An isoleucine at the very end of the target sequence draws side chains from two binder helices around it. It belongs to a Kazal-like domain-containing protein from Sophophora, paired here with an 86-residue minibinder. The structures are models, and every verdict on binding is a prediction computed from the modelled interface, not a measurement.

Target sequence: MHMLLNVLLVSLVLGQVSARCPERCPDTEEVVWARSPFCNAYRNKCYFDKAKCQNPELTITSKFECQKYCATSCGAVYQPTGGIYNGVLKKFSNECEKLAHSCITGETFVDI

Starting binder: GEGQQEYDEYWYYFYYNFYYFLNFGMSAEEIKEELKQEVENPEMREMFEEMAEELEEARRQGASREELRRIFRQYMDEMVERFVLA

That isoleucine, I112, meets Y15, F18 and Y19 of binder helix 1 and R69 of helix 4. Earlier in helix 1, W11 lies across the target's P80, T81, G82, L89 and K91, while the binder's D8 engages target Y78 and K91. Each trial makes its swaps in the parent sequence, meaning the best binder so far.

## Trial 1: R65F, R69Y, V80I

When it comes to R65F, R69Y and V80I, predicted binding gets far worse. These helix 4 swaps remove positive charges near the target's R24 and K50, but also the arginine that hydrogen-bonds to its I112 backbone. Binder V80 only grazes the target beforehand. The variant has no reliable placement, so the damage cannot be traced.

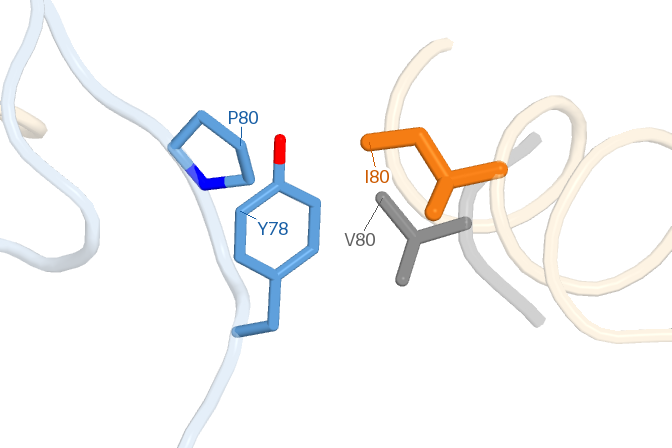
V80I overlaid on the parent pose near target Y78 and P80, with the old side chain gray, the new one orange and target residues blue. The close-ups each come from a single predicted structure, whose polar contacts are dashed; the description keeps to bonds found in a majority of the models.

## Trial 2: L22R, R65Y

For L22R with R65Y, the predicted outcome is a gain of affinity. Where leucine only brushes target I112, the binder's R22 packs against it and hydrogen-bonds to the backbone of neighbouring D111. Binder Y65 keeps the contact with target R24 without the like charge, and binder E66 gains contact with target E23 and a salt bridge to target K50. Better charge matching may be the reason, though neither swap is isolated. Both are carried forward.

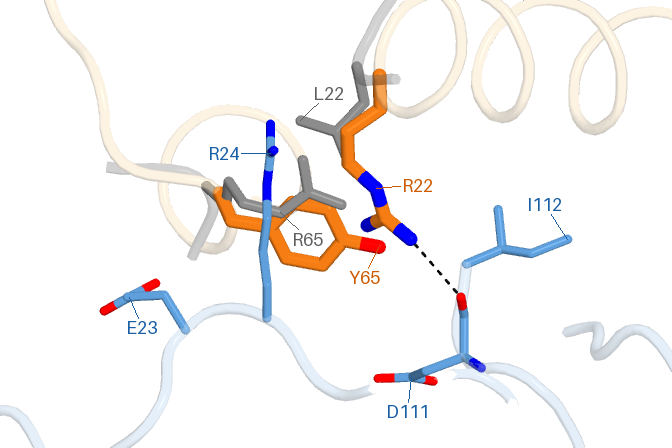
R65Y and L22R with target E23, R24, D111 and I112.

## Trial 3: Y19I, R22D, Y65E

The binder is modified through Y19I, R22D and Y65E, and its predicted affinity falls sharply. The outgoing side chains rest on the target's I84, I112 and R24, respectively. No dependable pose emerges, but an aspartate could be repelled by target D111, and losing the rings probably costs packing.

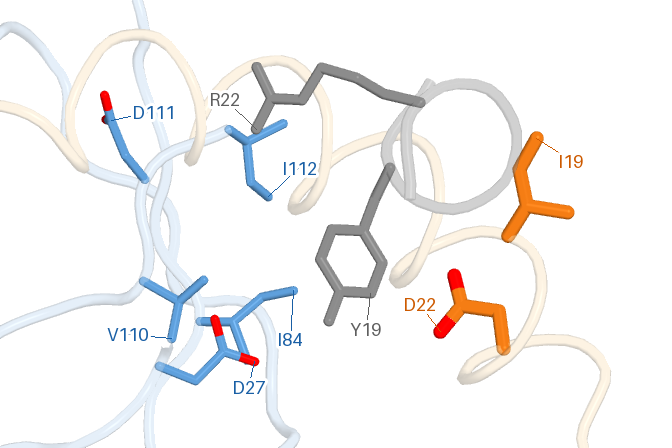
Y19I and R22D overlaid on the parent pose, with target D27, I84, V110, D111 and I112.

## Trial 4: Y19P, R22F, R69Y

In this binder, Y19P, R22F and R69Y greatly reduce predicted binding. The parent's arginines both hydrogen-bond to the target's terminal backbone, and R69 forms a salt bridge with target D111. Aromatic rings cannot supply that charge, and proline may distort helix 1. Both ideas are inferences, since the docking is uncertain.

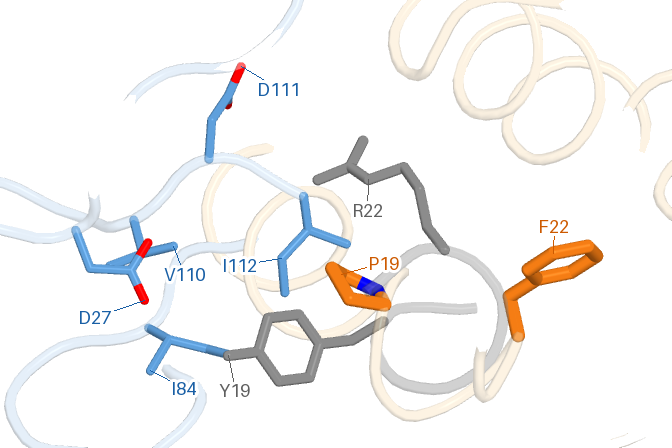
R22F and Y19P placed on the parent pose beside target D27, I84, V110, D111 and I112.

## Trial 5: Y7F, E34Q

Y7F with E34Q yields a binder expected to grip far more firmly than the parent sequence. Binder residue 7 skims target Y78 and P80 with or without its hydroxyl, and residue 34, in helix 2, makes no lasting contact either way. The binder's V80 now settles against target P80, but that hardly explains so large a gain. Both swaps are kept.

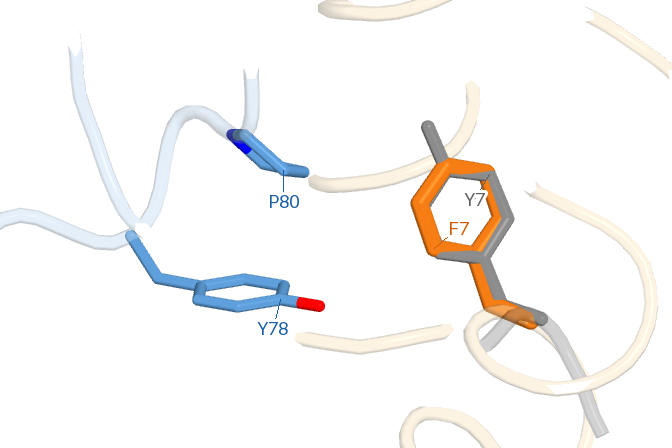
Y7F beside target Y78 and P80.

## Trial 6: Y15Q, R45Q

With Y15Q and R45Q, the model suggests a much looser binder. The parent's Y15 hydrogen-bonds to the target's P80 backbone and lies against its T81 and I112, whereas R45, in helix 3, has no steady partner on the target. The variant cannot be placed with confidence, leaving each swap's share unclear.

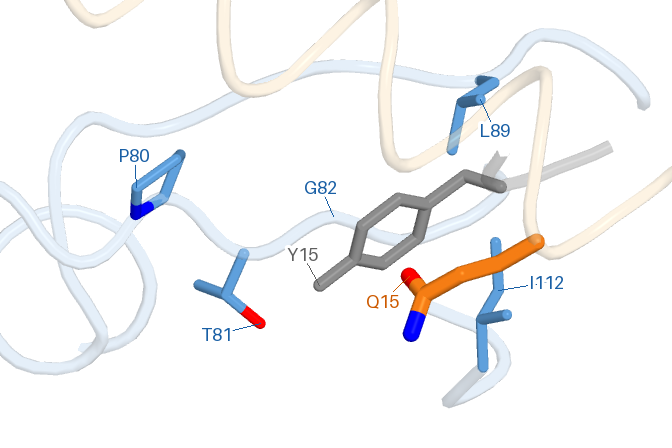
Y15Q overlaid on the parent pose among target P80, T81, G82, L89 and I112.

## Trial 7: F7G, E66Y

As for F7G with E66Y, computed binding gets much worse. The new tyrosine gives up the salt bridge to target K50 and the backbone hydrogen bond to target E23, which also loses its bond from binder S64. Near the glycine, the binder's Q4 and D8 let go of target Y78. Lost charge pairing and a more flexible helix 1 could both contribute.

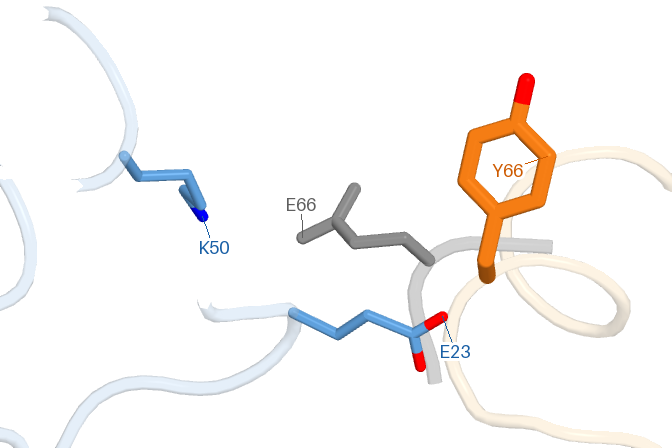
E66Y with target E23 and K50.

## Trial 8: R73Q, D77S

The prediction for R73Q with D77S is a loss of affinity. Both shorter side chains lose touch with the target, ending a hydrogen bond to its T81 and a glancing contact with its Q79. Binder R69 also releases target I112, although binder R22 gains packing there. Helix 4 seems less well attached.

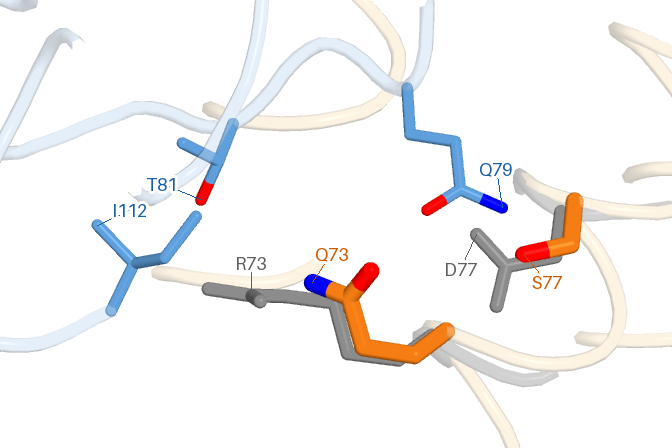
R73Q and D77S with target Q79, T81 and I112.

## Trial 9: Y15Q, I31V, L35F

Here the changes are Y15Q, I31V and L35F, and modelled affinity falls steeply. The tyrosine against target T81 and I112 is again replaced, now alongside helix 2 residues with no persistent target contact. Resizing those might disturb the binder's own packing, but there is no trustworthy pose to check.

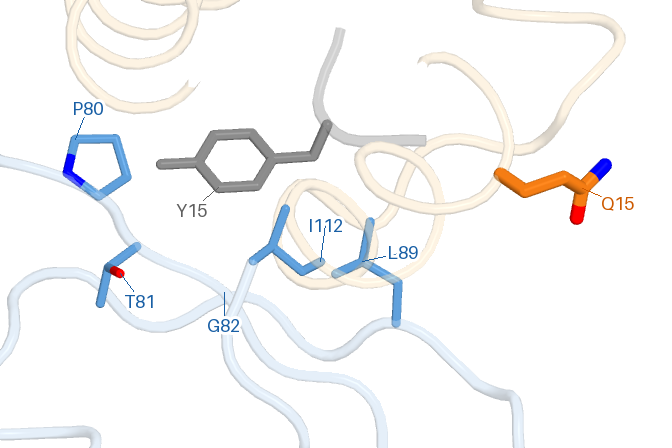
Y15Q set on the parent pose, with target P80, T81, G82, L89 and I112.

## Trial 10: Q4V, Y16F

Together, Q4V and Y16F reduce predicted binding. Valine loses the glutamine's contact with target Y78. Phenylalanine still leans on target L89 but lacks the hydroxyl that bonds to its backbone. A new hydrogen bond from binder R73 to the backbone of target P80 apparently fails to compensate.

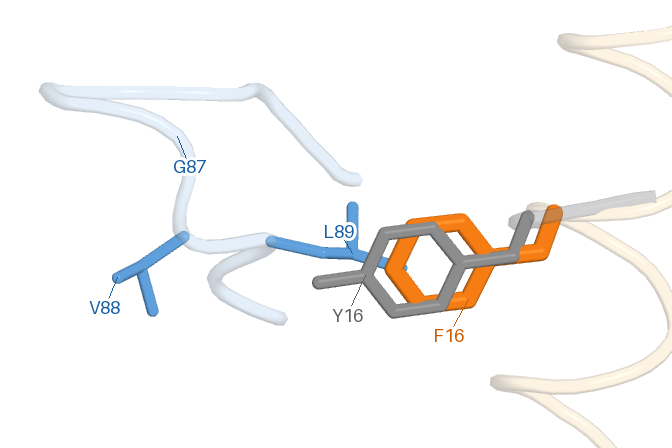
Y16F beside target G87, V88 and L89.

## Trial 11: R45Q, E49Q, L85N

R45Q, E49Q and L85N give a binder predicted to hold far less firmly than the parent sequence. None of the original residues steadily touches the target, yet the variant finds no convincing pose. The contacts do not explain this; an effect on the binder's fold is one possibility.

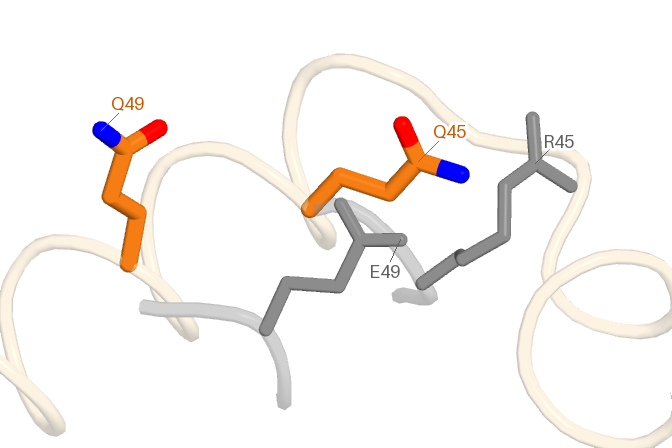
R45Q and E49Q overlaid on the parent pose, with no target residue close enough to draw.

## Trial 12: F18L, R73K

The F18L, R73K variant is expected to be much looser than the parent sequence. Conservative as they look, these swaps replace a ring against target I112 and a guanidinium bonded to target T81. Shape and reach may matter beyond hydrophobicity and charge, though the new arrangement is unresolved.

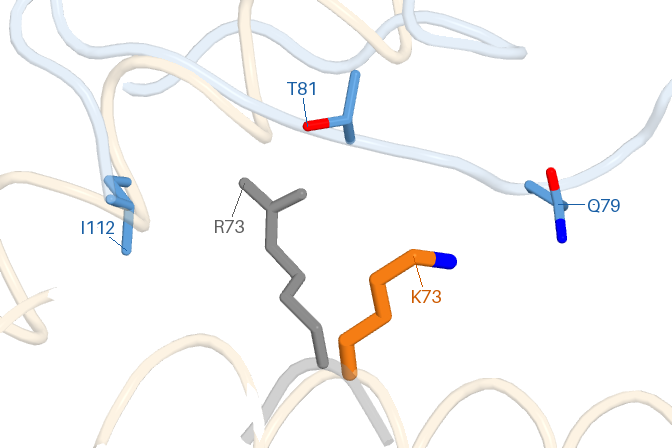
R73K placed on the parent pose near target Q79, T81 and I112.

## Trial 13: G25D, M26A, K32E

With G25D, M26A and K32E, predicted binding gets far worse. These positions, in the loop after helix 1 and in helix 2, make no stable target contact, and the variant has no clear docking. Perhaps the turn needs glycine's flexibility; the interface offers no explanation.

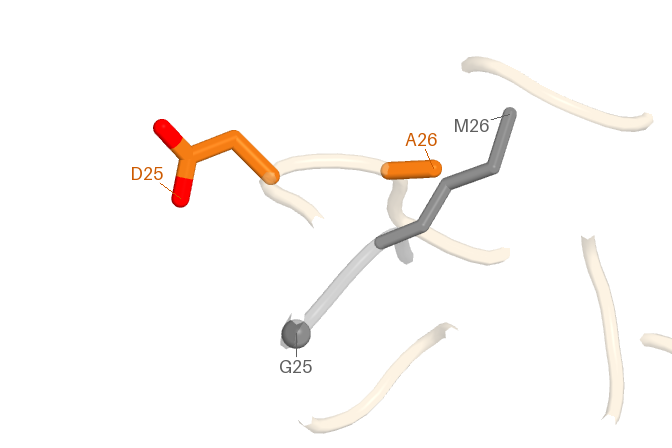
G25D and M26A overlaid on the parent pose, with no target residue within drawing distance.

## Trial 14: Y15E, S64Q, E66D

For Y15E, S64Q and E66D, the computed outcome is a large loss of affinity. In the parent, S64 and E66 hold target E23, and E66 pairs with target K50. Aspartate may be too short for that job, while glutamate at binder position 15 puts charge beside the target's hydrophobic I112. No reliable pose confirms either idea.

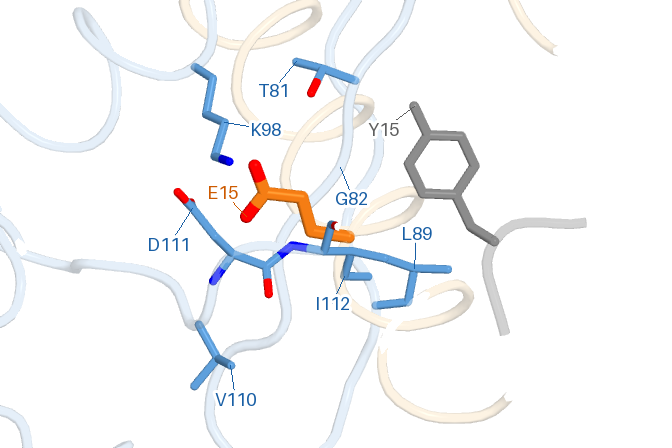
Y15E set on the parent pose among target T81, G82, L89, K98, V110, D111 and I112.

## Trial 15: Y12L, Y15F

Once the binder carries Y12L and Y15F, its predicted affinity drops a long way. The first swap removes a ring lying on the target's L89 and K91, and the second a hydroxyl directed at its P80 backbone. With the placement uncertain, neither can be singled out.

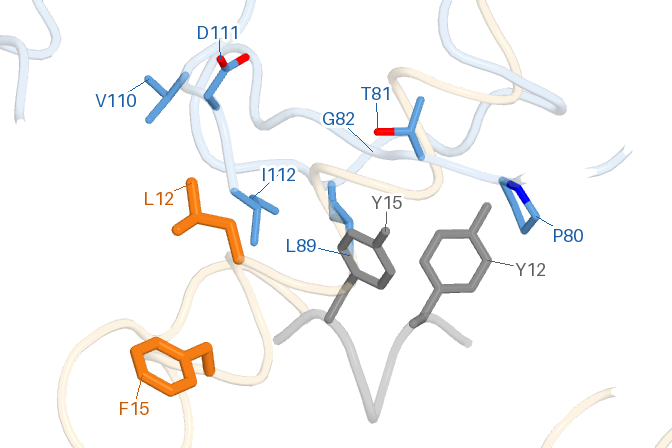
Y15F and Y12L overlaid on the parent pose, with target P80, T81, G82, L89, V110, D111 and I112.

## Trial 16: D8S, Y12K, R69I

In this binder, D8S, Y12K and R69I severely weaken modelled binding. They remove the salt-bridge partners of target K91 and D111, and put a lysine where a ring lay against K91. Poorer charge matching is a reasonable guess, although the model settles on no firm pose.

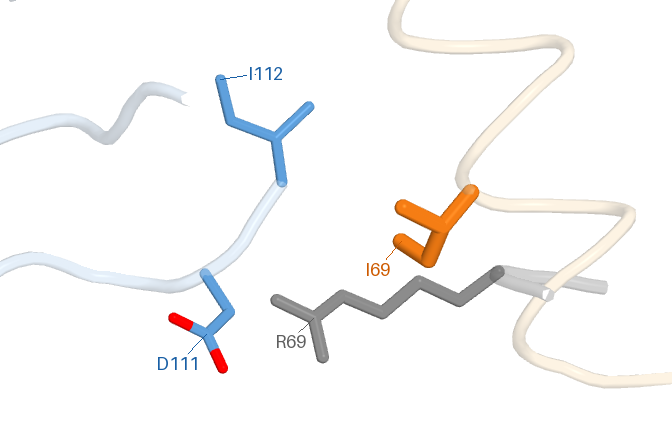
R69I with target D111 and I112.

## Trial 17: Y15Q, N17Y, Y75F

Y15Q, N17Y and Y75F yield a binder predicted to grip more firmly than the parent sequence. Binder Q15 gives up the target's P80 backbone and T81, and lies against its L89 and I112. Binder R69 stops packing against I112, and binder R73 loses its bond to T81. Positions 17 and 75 make no steady target contact before or after, so the contacts do not account for the gain. Since Y15Q also appears in two heavy predicted losses, the accompanying swaps seem to matter greatly. All three are kept.

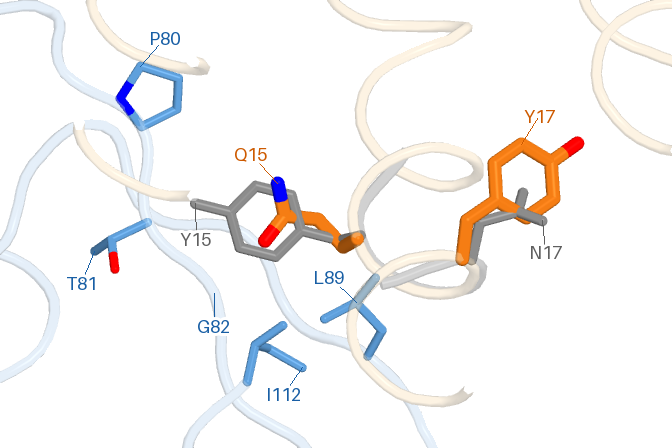
Y15Q and N17Y with target P80, T81, G82, L89 and I112.

## What this target wants

The best design overall carries Y7F, Y15Q, N17Y, L22R, E34Q, R65Y and Y75F. Its interface is modelled with confidence, and its predicted binding is far better than the starting binder's.

Final binder: GEGQQEFDEYWYYFQYYFYYFRNFGMSAEEIKEQLKQEVENPEMREMFEEMAEELEEARRQGASYEELRRIFRQFMDEMVERFVLA

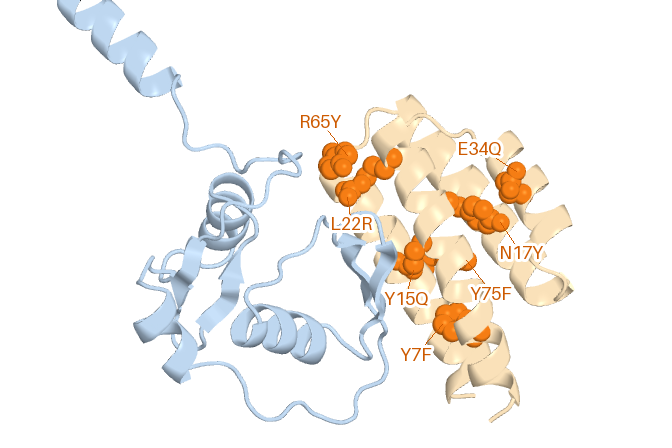
The whole final complex, with the target pale blue, the binder pale orange and side chains that differ from the start as orange spheres.

The predictions favor a largely aromatic helix 1, with W11, Y12, Y16, F18 and Y19 covering the target's P80, I84, L89, K91 and I112, although W11 is never varied. Polar groups secure that face: binder D8 pairs with target Y78 and K91, and the hydroxyl of binder Y16 reaches the L89 backbone. Position 15 takes tyrosine or, in suitable company, glutamine, and phenylalanine at 7 is favored together with glutamine at 34.

Around the target's terminal D111 and I112, the models prefer arginines at binder positions 22 and 69, with another at 73 that ends up paired with target E95. Facing the target's E23, R24 and K50, they favor serine at 64, an uncharged tyrosine at 65 and glutamate at 66.

Because every trial combines swaps, these preferences remain inferences. The predictions argue against removing the salt bridges, placing acid beside the target's terminus, putting proline or glycine into helix 1, and assuming that residues away from the interface are free to change.